Fitting a nanobody to a helical face and strand edge of a Marinomonas protein

The site on this ABM domain-containing protein from Marinomonas mixes hydrophobic side chains with aspartates and lysines, across helices and a neighbouring strand. A binder has to cover the greasy surface without leaving charges or backbone groups short of partners. All structures here, and all gains and losses in binding, are computed rather than measured.

Target sequence: MYVITVVFIVYQENMEEFSTLVNKQAVDSLTKESECHLFDVAVGEGNGTTVPFFLYEIYSTKASFDAHLASDHFSDFSDKTASMVVKKDVQAWNKIN

Starting nanobody: QVQLVESGGGLVQAGASLRLSCAASGSYFDSPYIVMGWYRQAPGKQRELVAAIAIETGVTNYADSVKGRFTISRDRAKNMVYLQMNSLKPEDTAVYYCNFRLYLIPTDYNSWGQGTQVTVSS

Predicted starting complex, target first:
């Protein structure tokens, strides 16, 4: 299985709206994509200016992840959150168990 | 920067076909996480996704309203993306925009063409 990890660094003032949008993205991914098997979201401790969010996602294959990137719900999420995010770090892994 | 130029729009009768083309130029085409696609906007409506394609793998996605009628494709050698639109309906009338997105970099990149008008008369 193909694993994706994401760390979003989010402006503190956008934390609540970003949390709502990323949770909707998690629900949409799990309900609309048969090849998305897990989509967990965690929030870290902020520093007064920014707040980190961690995403852990599992897809059947890299092509399954490309289908996620090509989806309407992902492009909608990206558009709506663009001004809320300082930066992100995305990494891909192959699951060994 | 990525520049996008659409062509192929026009006025047609219901049931006809059109093929839209999007020529892309710029320095981002070596990334494995490029998604290109077509959006449309009718007067008084929000812009909506029509079709998208992941450039590396060719994986596609379509809006429900166009499934079975429209086909997105790409020519990586020519940096072109196409939208074949068959069985056109009056409700397909809109300005069609080519879109280029680069994901999985620290800040997502998003670029738009100027648009091409498609008008379908009954």
């Amino acid at each position: 299985m193909y694993v994706i990890t994401v760390v979003f660094i989010v402006y503190q003032e956008n934390m609540e709206e970003f949390s709502t949008l990323v949770n909707k993205q998690a629900v949409d991914s799990l309900t609309k994509e048969s090849e998305c098997h897990l989509f967990d979201v965690a929030v870290g401790e902020g520093n007064g200016t920014t707040v980190p969010f961690f995403l852990y996602e599992i897809y059947s294959t890299k092509a399954s992840f490309d289908a996620h990137l090509a989806s309407d719900h992902f492009s909608d999420f990206s558009d709506k959150t663009a001004s809320m995010v300082v930066k992100k770090d995305v990494q891909a892994w192959n699951k060994i168990n | 920067q990525v520049q996008l130029v659409e062509s192929g729009g026009g006025l047609v009768q219901a049931g006809a076909s059109l093929r839209l083309s999007c020529a892309a130029s710029g320095s981002y085409f070596d990334s494995p996480y490029i998604v290109m696609g077509w959006y449309r906007q009718a007067p008084g409506k929000q812009r909506e996704l029509v079709a998208a394609i992941a450039i590396e793998t060719g994986v596609t996605n379509y809006a429900d309203s166009v499934k079975g009628r429209f086909t997105i494709s790409r020519d990586r050698a020519k940096n072109m993306v196409y939208l074949q639109m068959n069985s056109l309906k009056p409700e397909d009338t809109a300005v069609y925009y080519c879109n280029f997105r680069l994901y999985l970099i620290p800040t997502d990149y998003n670029s738009w063409g100027q648009g091409t008008q498609v008008t379908v008369s009954s």

Numbering is sequential along each chain, not by an antibody scheme. Substituted residues always belong to the binder, and the partners they touch belong to the target. At the start, the binder's CDR2 lies along the helix from target Lys62 to Ala70, while CDR3 reaches target Phe74, Asp79 and the strand bearing Lys88. Each mutant is made from the running best and compared with it.

The first mutant changes Ala52 to Asp in CDR2, and Tyr103 to Arg and Ile105 to Arg in CDR3. Ala52 rests on target Ala70, Tyr103 lies against Leu69 and Phe74, and Ile105 grazes Lys88. Introducing these substitutions sharply lowers predicted affinity, and the starting design stays. No reliable pose emerges. Placing charges against hydrophobic surface is a plausible cause.

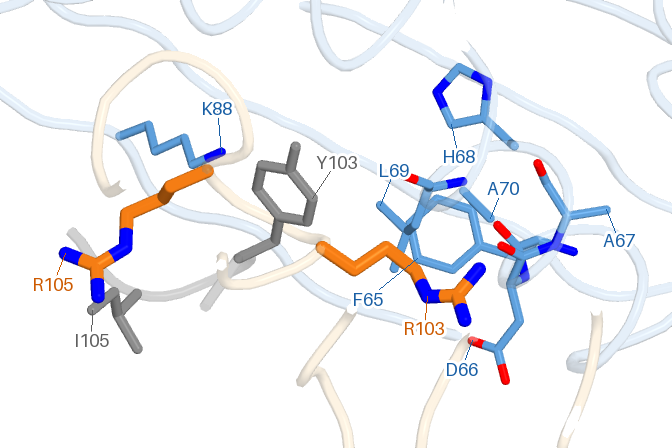
Tyr103 to Arg and Ile105 to Arg, laid onto the earlier pose near target Phe65, Leu69 and Lys88, with old side chains gray, new ones orange and target residues blue. Each close-up shows one of several predicted models, with close polar atoms joined by dashes; a bond that most other predictions lack is treated as absent in the text.

Next come Glu56 to Asp in CDR2, with Leu104 to Phe and Ile105 to Gly in CDR3. Glu56 forms a salt bridge with target Lys62, Leu104 touches Phe65 and Val90, and Ile105 brushes Lys88. As far as predicted binding goes, the set is beneficial, and it becomes the running best. Asp56 keeps the bridge, though near the like charge of target Asp66, and Phe104 retains only Val90. Glycine may help the loop settle against the strand, where the binder's Tyr103 backbone now bonds to Lys88, but no substitution can be credited alone.

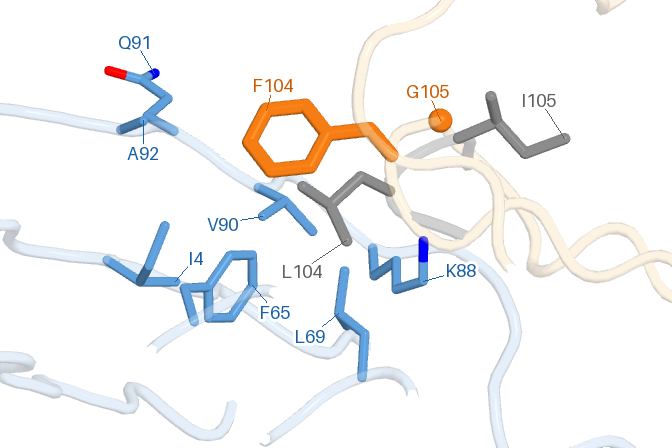
Leu104 to Phe and Ile105 to Gly beside target Phe65, Lys88 and Val90.

Asp56 to Trp, Val59 to Ser and Tyr103 to Leu are tried together. Asp56 pairs with target Lys62, Val59 in CDR2 covers Ala63, Asp66 and Ala67, and Tyr103 meets Leu69, Phe74 and Lys88. With these substitutions, the modelled hold on the target loosens greatly, and the mutant is dropped. Its placement is uncertain, perhaps because a salt bridge and hydrophobic contacts are disturbed at once.

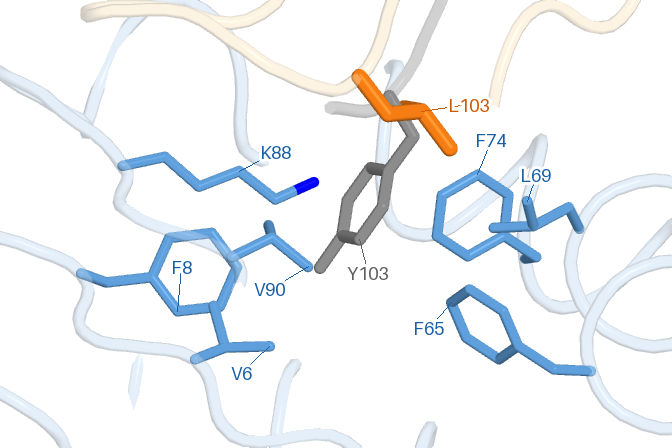
Tyr103 to Leu among target Phe65, Leu69, Phe74 and Val90.

Another mutant combines Val59 to Leu with Thr107 to Trp. Val59 sits on target Ala63, Asp66 and Ala67, while Thr107 in CDR3 has no lasting partner. Predicted binding goes far down, so neither is kept. Leu59 and the binder's Thr57 both stop packing against Asp66, and Trp107 only skims Lys88. The longer leucine may fit this shallow helical surface less well than valine.

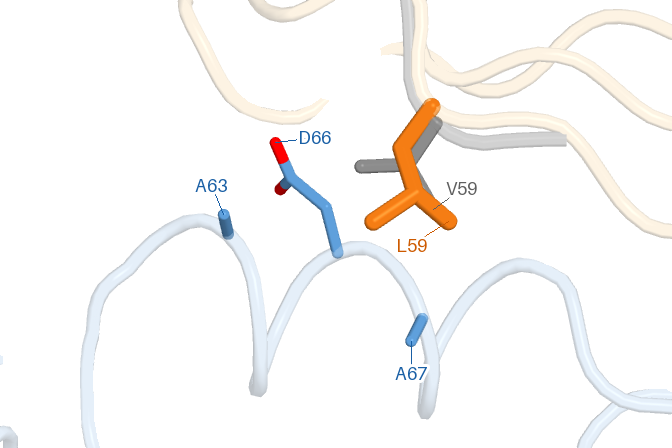
Val59 to Leu against target Ala63, Asp66 and Ala67.

Ala54 to Gln and Gly105 to Gln follow. Ala54 in CDR2 touches target Asp66, and Gly105 lightly meets Lys88. When both are introduced, the predicted complex is weaker, and the running best stands. Gln54 still reaches Asp66, but Gln105 makes no stable contact. The binder also loses its Pro32 backbone bond to Lys62 and its Tyr103 contact with Leu69, suggesting that the added bulk shifts the loops.

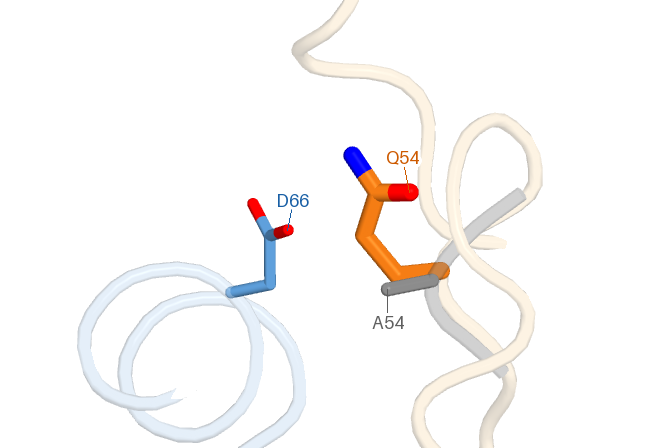
Ala54 to Gln next to target Asp66.

Here Tyr33 to Lys, Arg101 to Ile and Phe104 to Trp are examined. Tyr33 in CDR1 hydrogen-bonds to target Tyr2 and lies against Lys62, Phe65 and Leu69. Arg101 in CDR3 bridges to Asp79, and Phe104 touches Val90. Computed binding is greatly diminished, and the set is discarded. Trp104 spreads over Ile4, Phe65 and Val90 through Ala92, and Ile101 meets Phe74 and Ser75. Lys33 pairs with Asp66 but sits near Lys62. The new contacts apparently cannot repay the loss of the tyrosine ring and the Asp79 bridge.

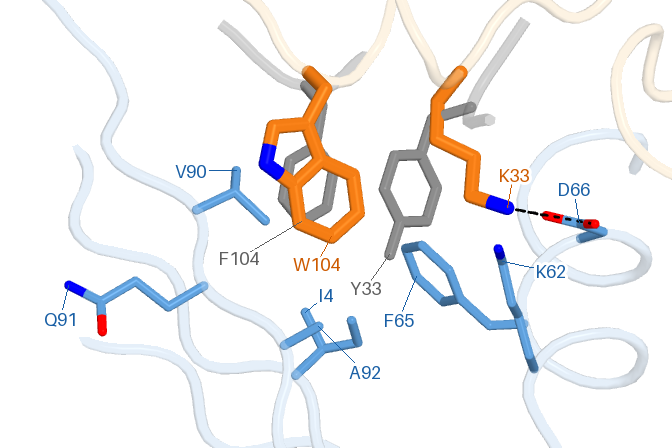
Phe104 to Trp and Tyr33 to Lys near target Ile4, Lys62, Phe65, Asp66 and Val90.

A stretch of CDR3 then receives Tyr103 to Asp, Phe104 to Leu, Gly105 to Ala and Pro106 to Thr. Tyr103 contacts target Leu69, Phe74 and Lys88, Phe104 contacts Val90, Gly105 grazes Lys88, and Pro106 has no consistent partner in this design. Introducing them lowers expected affinity, and none is carried forward. Asp103 gains a hydrogen bond to Ser78 but leaves Leu69, which Leu104 now touches along with Phe65 and Val90. A carboxylate beside Phe74 may be costly to strip of water.

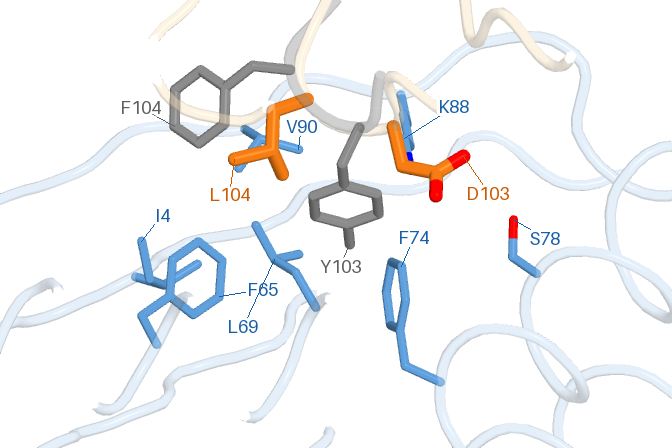
Tyr103 to Asp and Phe104 to Leu near target Phe65, Leu69, Phe74 and Ser78.

The next substitutions are Tyr33 to Leu, Ala54 to Phe and Asn61 to Ser. Tyr33 spans target Tyr2, Lys62, Phe65 and Leu69, Ala54 touches Asp66, and Asn61 in CDR2 bonds to the Ala70 backbone. For predicted binding, the combination is strongly detrimental and is set aside. It yields no trustworthy pose. Phenylalanine could crowd the helix, while the other changes may cost hydrogen bonds.

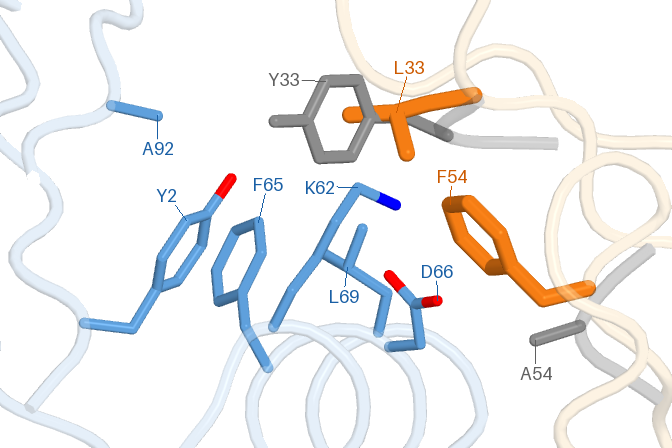
Tyr33 to Leu and Ala54 to Phe near target Tyr2, Phe65, Asp66 and Leu69.

Pro32 to Trp is paired with Arg101 to Thr. The backbone of Pro32 in CDR1 bonds to target Lys62, and Arg101 pairs with Asp79. With this pair, the computed hold loosens markedly, leaving the running best in place. The binder finds no dependable position. Threonine cannot replace the salt bridge, and removing proline may also reshape CDR1.

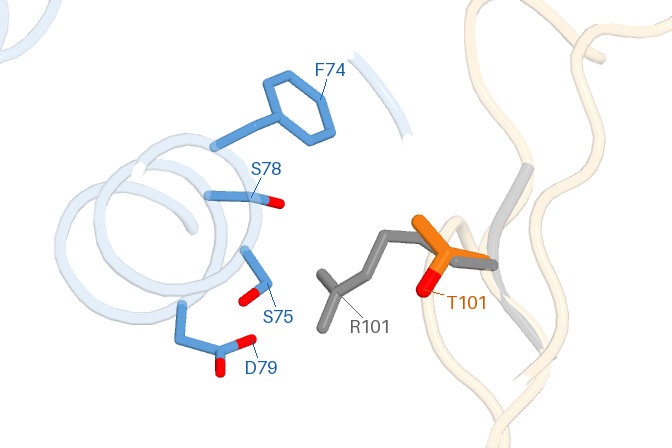
Arg101 to Thr, laid onto the earlier pose beside target Phe74, Ser75 and Asp79.

Phe104 to Glu comes with Thr107 to Ser. Phe104 leans on target Val90, and Thr107 has no regular contact. Predicted binding goes up, and this mutant becomes the running best. Glu104 has no steady partner and Ser107 only brushes Lys88, so the contacts do not explain the gain. They do suggest that hydrophobic contact from position 104 is dispensable.

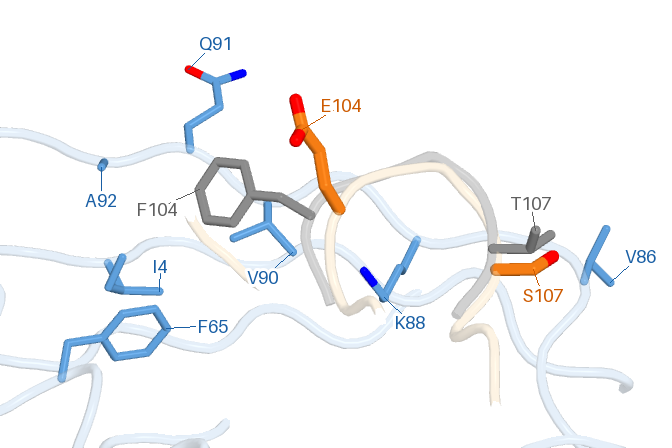
Phe104 to Glu and Thr107 to Ser near target Lys88 and Val90.

Pro32 to Trp, Val59 to Ile, Arg101 to Asn and Tyr103 to Leu are combined. Pro32 bonds to target Lys62, Val59 covers Ala63, Asp66 and Ala67, Arg101 meets Ser75 and Asp79, and Tyr103 meets Leu69, Phe74 and Lys88. When these are introduced, the modelled complex is far weaker, and they are dropped. No pose is well supported, and with every binding loop altered, the cause cannot be assigned.

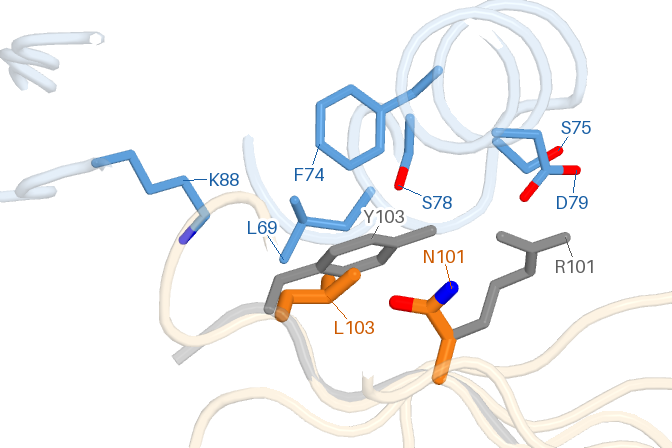
Tyr103 to Leu and Arg101 to Asn, laid onto the earlier pose near target Leu69, Phe74 and Asp79.

Now Tyr28 to Gly, Leu102 to Asn, Pro106 to Ser and Ser107 to Lys are examined. Tyr28 in CDR1 and Leu102 in CDR3 make no lasting contact. Pro106 at this stage shares a backbone hydrogen bond with target Lys88, which Ser107 grazes. Predicted binding is enhanced, giving a new running best. Ser106 preserves the backbone bond, Lys107 adds a hydrogen bond to the Val85 backbone, and Gly28 and Asn102 remain uninvolved. The new bond may help, although effects on loop shape cannot be excluded.

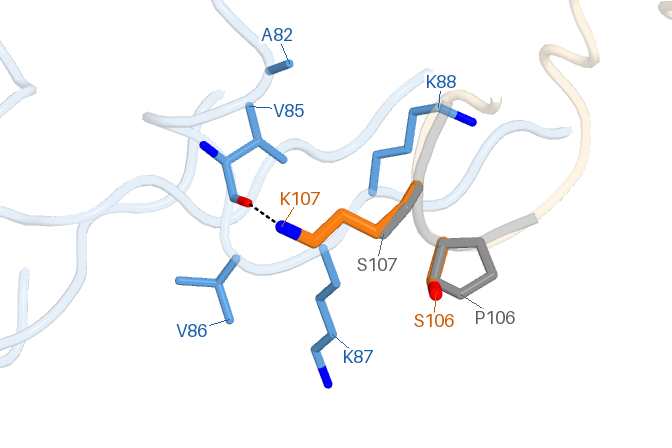
Pro106 to Ser and Ser107 to Lys along target Val85 to Lys88.

Tyr103 to Leu is then tried with Gly105 to Ser. Tyr103 lies against target Leu69 and Phe74, and both old residues now bond to Lys88 through the backbone. Introducing the pair greatly lowers predicted affinity, so it is not retained. Leu103 keeps the tyrosine's contacts and adds Phe65 and Val90. However, Ser105 loses its bond to Lys88, and the binder's Lys107 loses Val85. Attachment along the strand may matter more than extra hydrophobic contact.

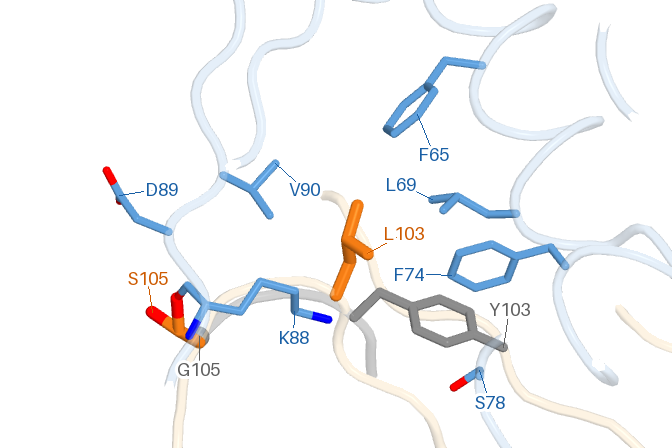
Tyr103 to Leu and Gly105 to Ser near target Phe65, Leu69, Phe74 and Lys88.

Tyr33 to Val, Arg101 to Ser and Gly105 to Glu follow. Tyr33 touches target Tyr2, Lys62, Phe65 and Leu69, Arg101 touches Ser75 and Asp79, and Gly105 bonds to Lys88. In terms of computed binding, the set is severely detrimental and is discarded. The binder adopts a different pose, with Ser101 bonding to target Asn47 and neither Val33 nor Glu105 engaged. Too little may remain to fix the original orientation.

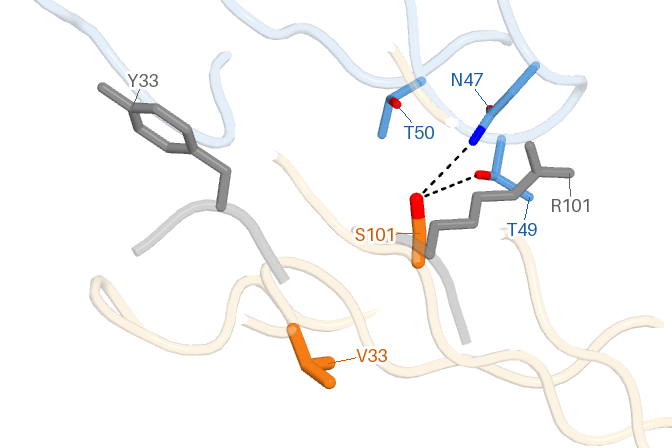
Tyr33 to Val and Arg101 to Ser, with the old binder laid onto the new pose near target Asn47, Thr49 and Thr50.

Another mutant carries Pro32 to His, Tyr33 to His and Asp56 to Phe. All three old residues meet target Lys62, and Tyr33 also reaches Tyr2, Phe65 and Leu69. With these changes, the predicted hold loosens, and the running best is unchanged. His32 only skims Lys62 and Asp66, His33 keeps just Leu69, and Phe56 lies against Lys62 without a salt bridge. Losing the polar bonds to Lys62 and Tyr2 probably contributes.

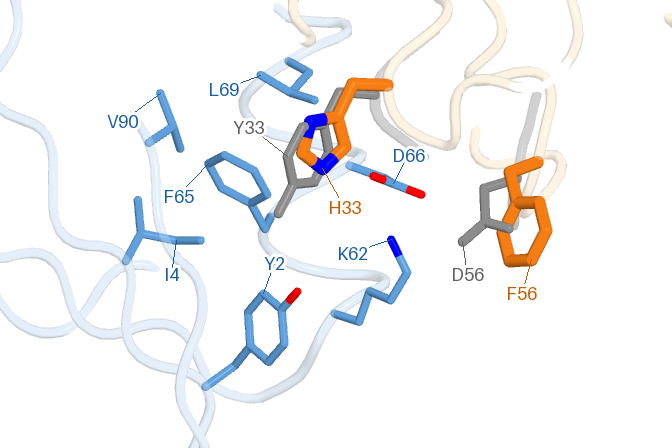
Tyr33 to His and Asp56 to Phe near target Tyr2, Lys62, Phe65 and Leu69.

Tyr33 to Phe is joined by Arg101 to Ile and Gly105 to Tyr. The old residues bond to target Tyr2, Asp79 and Lys88, respectively. Predicted binding falls steeply, and the mutant is dropped. Phe33 keeps the ring's packing and adds Val90 but lacks the hydroxyl for Tyr2, while Tyr105 retains the backbone bond. Ile101 has no stable partner, and the binder's Asn110 also loses Asp79. New bonds to target Asp66 and Asp72 seem insufficient to offset this.

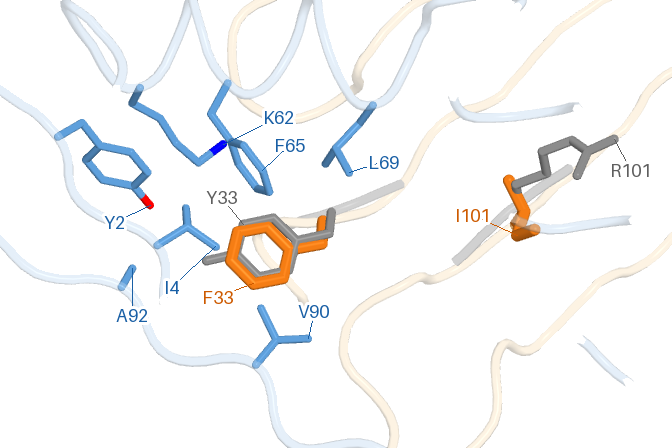
Tyr33 to Phe and Arg101 to Ile, with target Tyr2, Lys62, Phe65, Leu69 and Val90.

The overall best carries Tyr28 to Gly, Glu56 to Asp, Leu102 to Asn, Leu104 to Glu, Ile105 to Gly, Pro106 to Ser and Thr107 to Lys. It is predicted to bind far better than the start, with a confidently modelled interface.

Final nanobody: QVQLVESGGGLVQAGASLRLSCAASGSGFDSPYIVMGWYRQAPGKQRELVAAIAIDTGVTNYADSVKGRFTISRDRAKNMVYLQMNSLKPEDTAVYYCNFRNYEGSKDYNSWGQGTQVTVSS

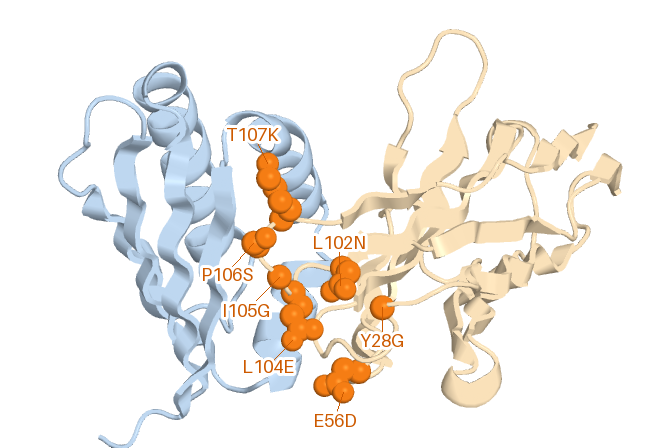
The final complex, with the target pale blue, the binder pale orange and side chains that differ from the start as orange spheres.

The predictions favor tyrosines at binder positions 33 and 103 over the target's patch of Phe65, Leu69 and Phe74, with the Tyr33 hydroxyl reaching Tyr2. They favor complementary charges around it: binder Asp56 for target Lys62, Arg101 for Asp79 and Asp108 for Lys88. Along the target helix, compact binder residues such as Ala52, Ala54 and Val59 suit the close approach, with Pro32, Thr57 and Asn61 supplying hydrogen bonds. Along the strand, the favored arrangement has binder Gly105 and Ser106 bonding to Lys88 through the backbone and Lys107 reaching Val85, while position 104 can be polar.

The predictions disfavor extra bulk against the helix, charges on the hydrophobic patch, and added packing bought at the cost of salt bridges or backbone bonds. Because every mutant combines substitutions, these preferences are inferences from patterns rather than isolated effects.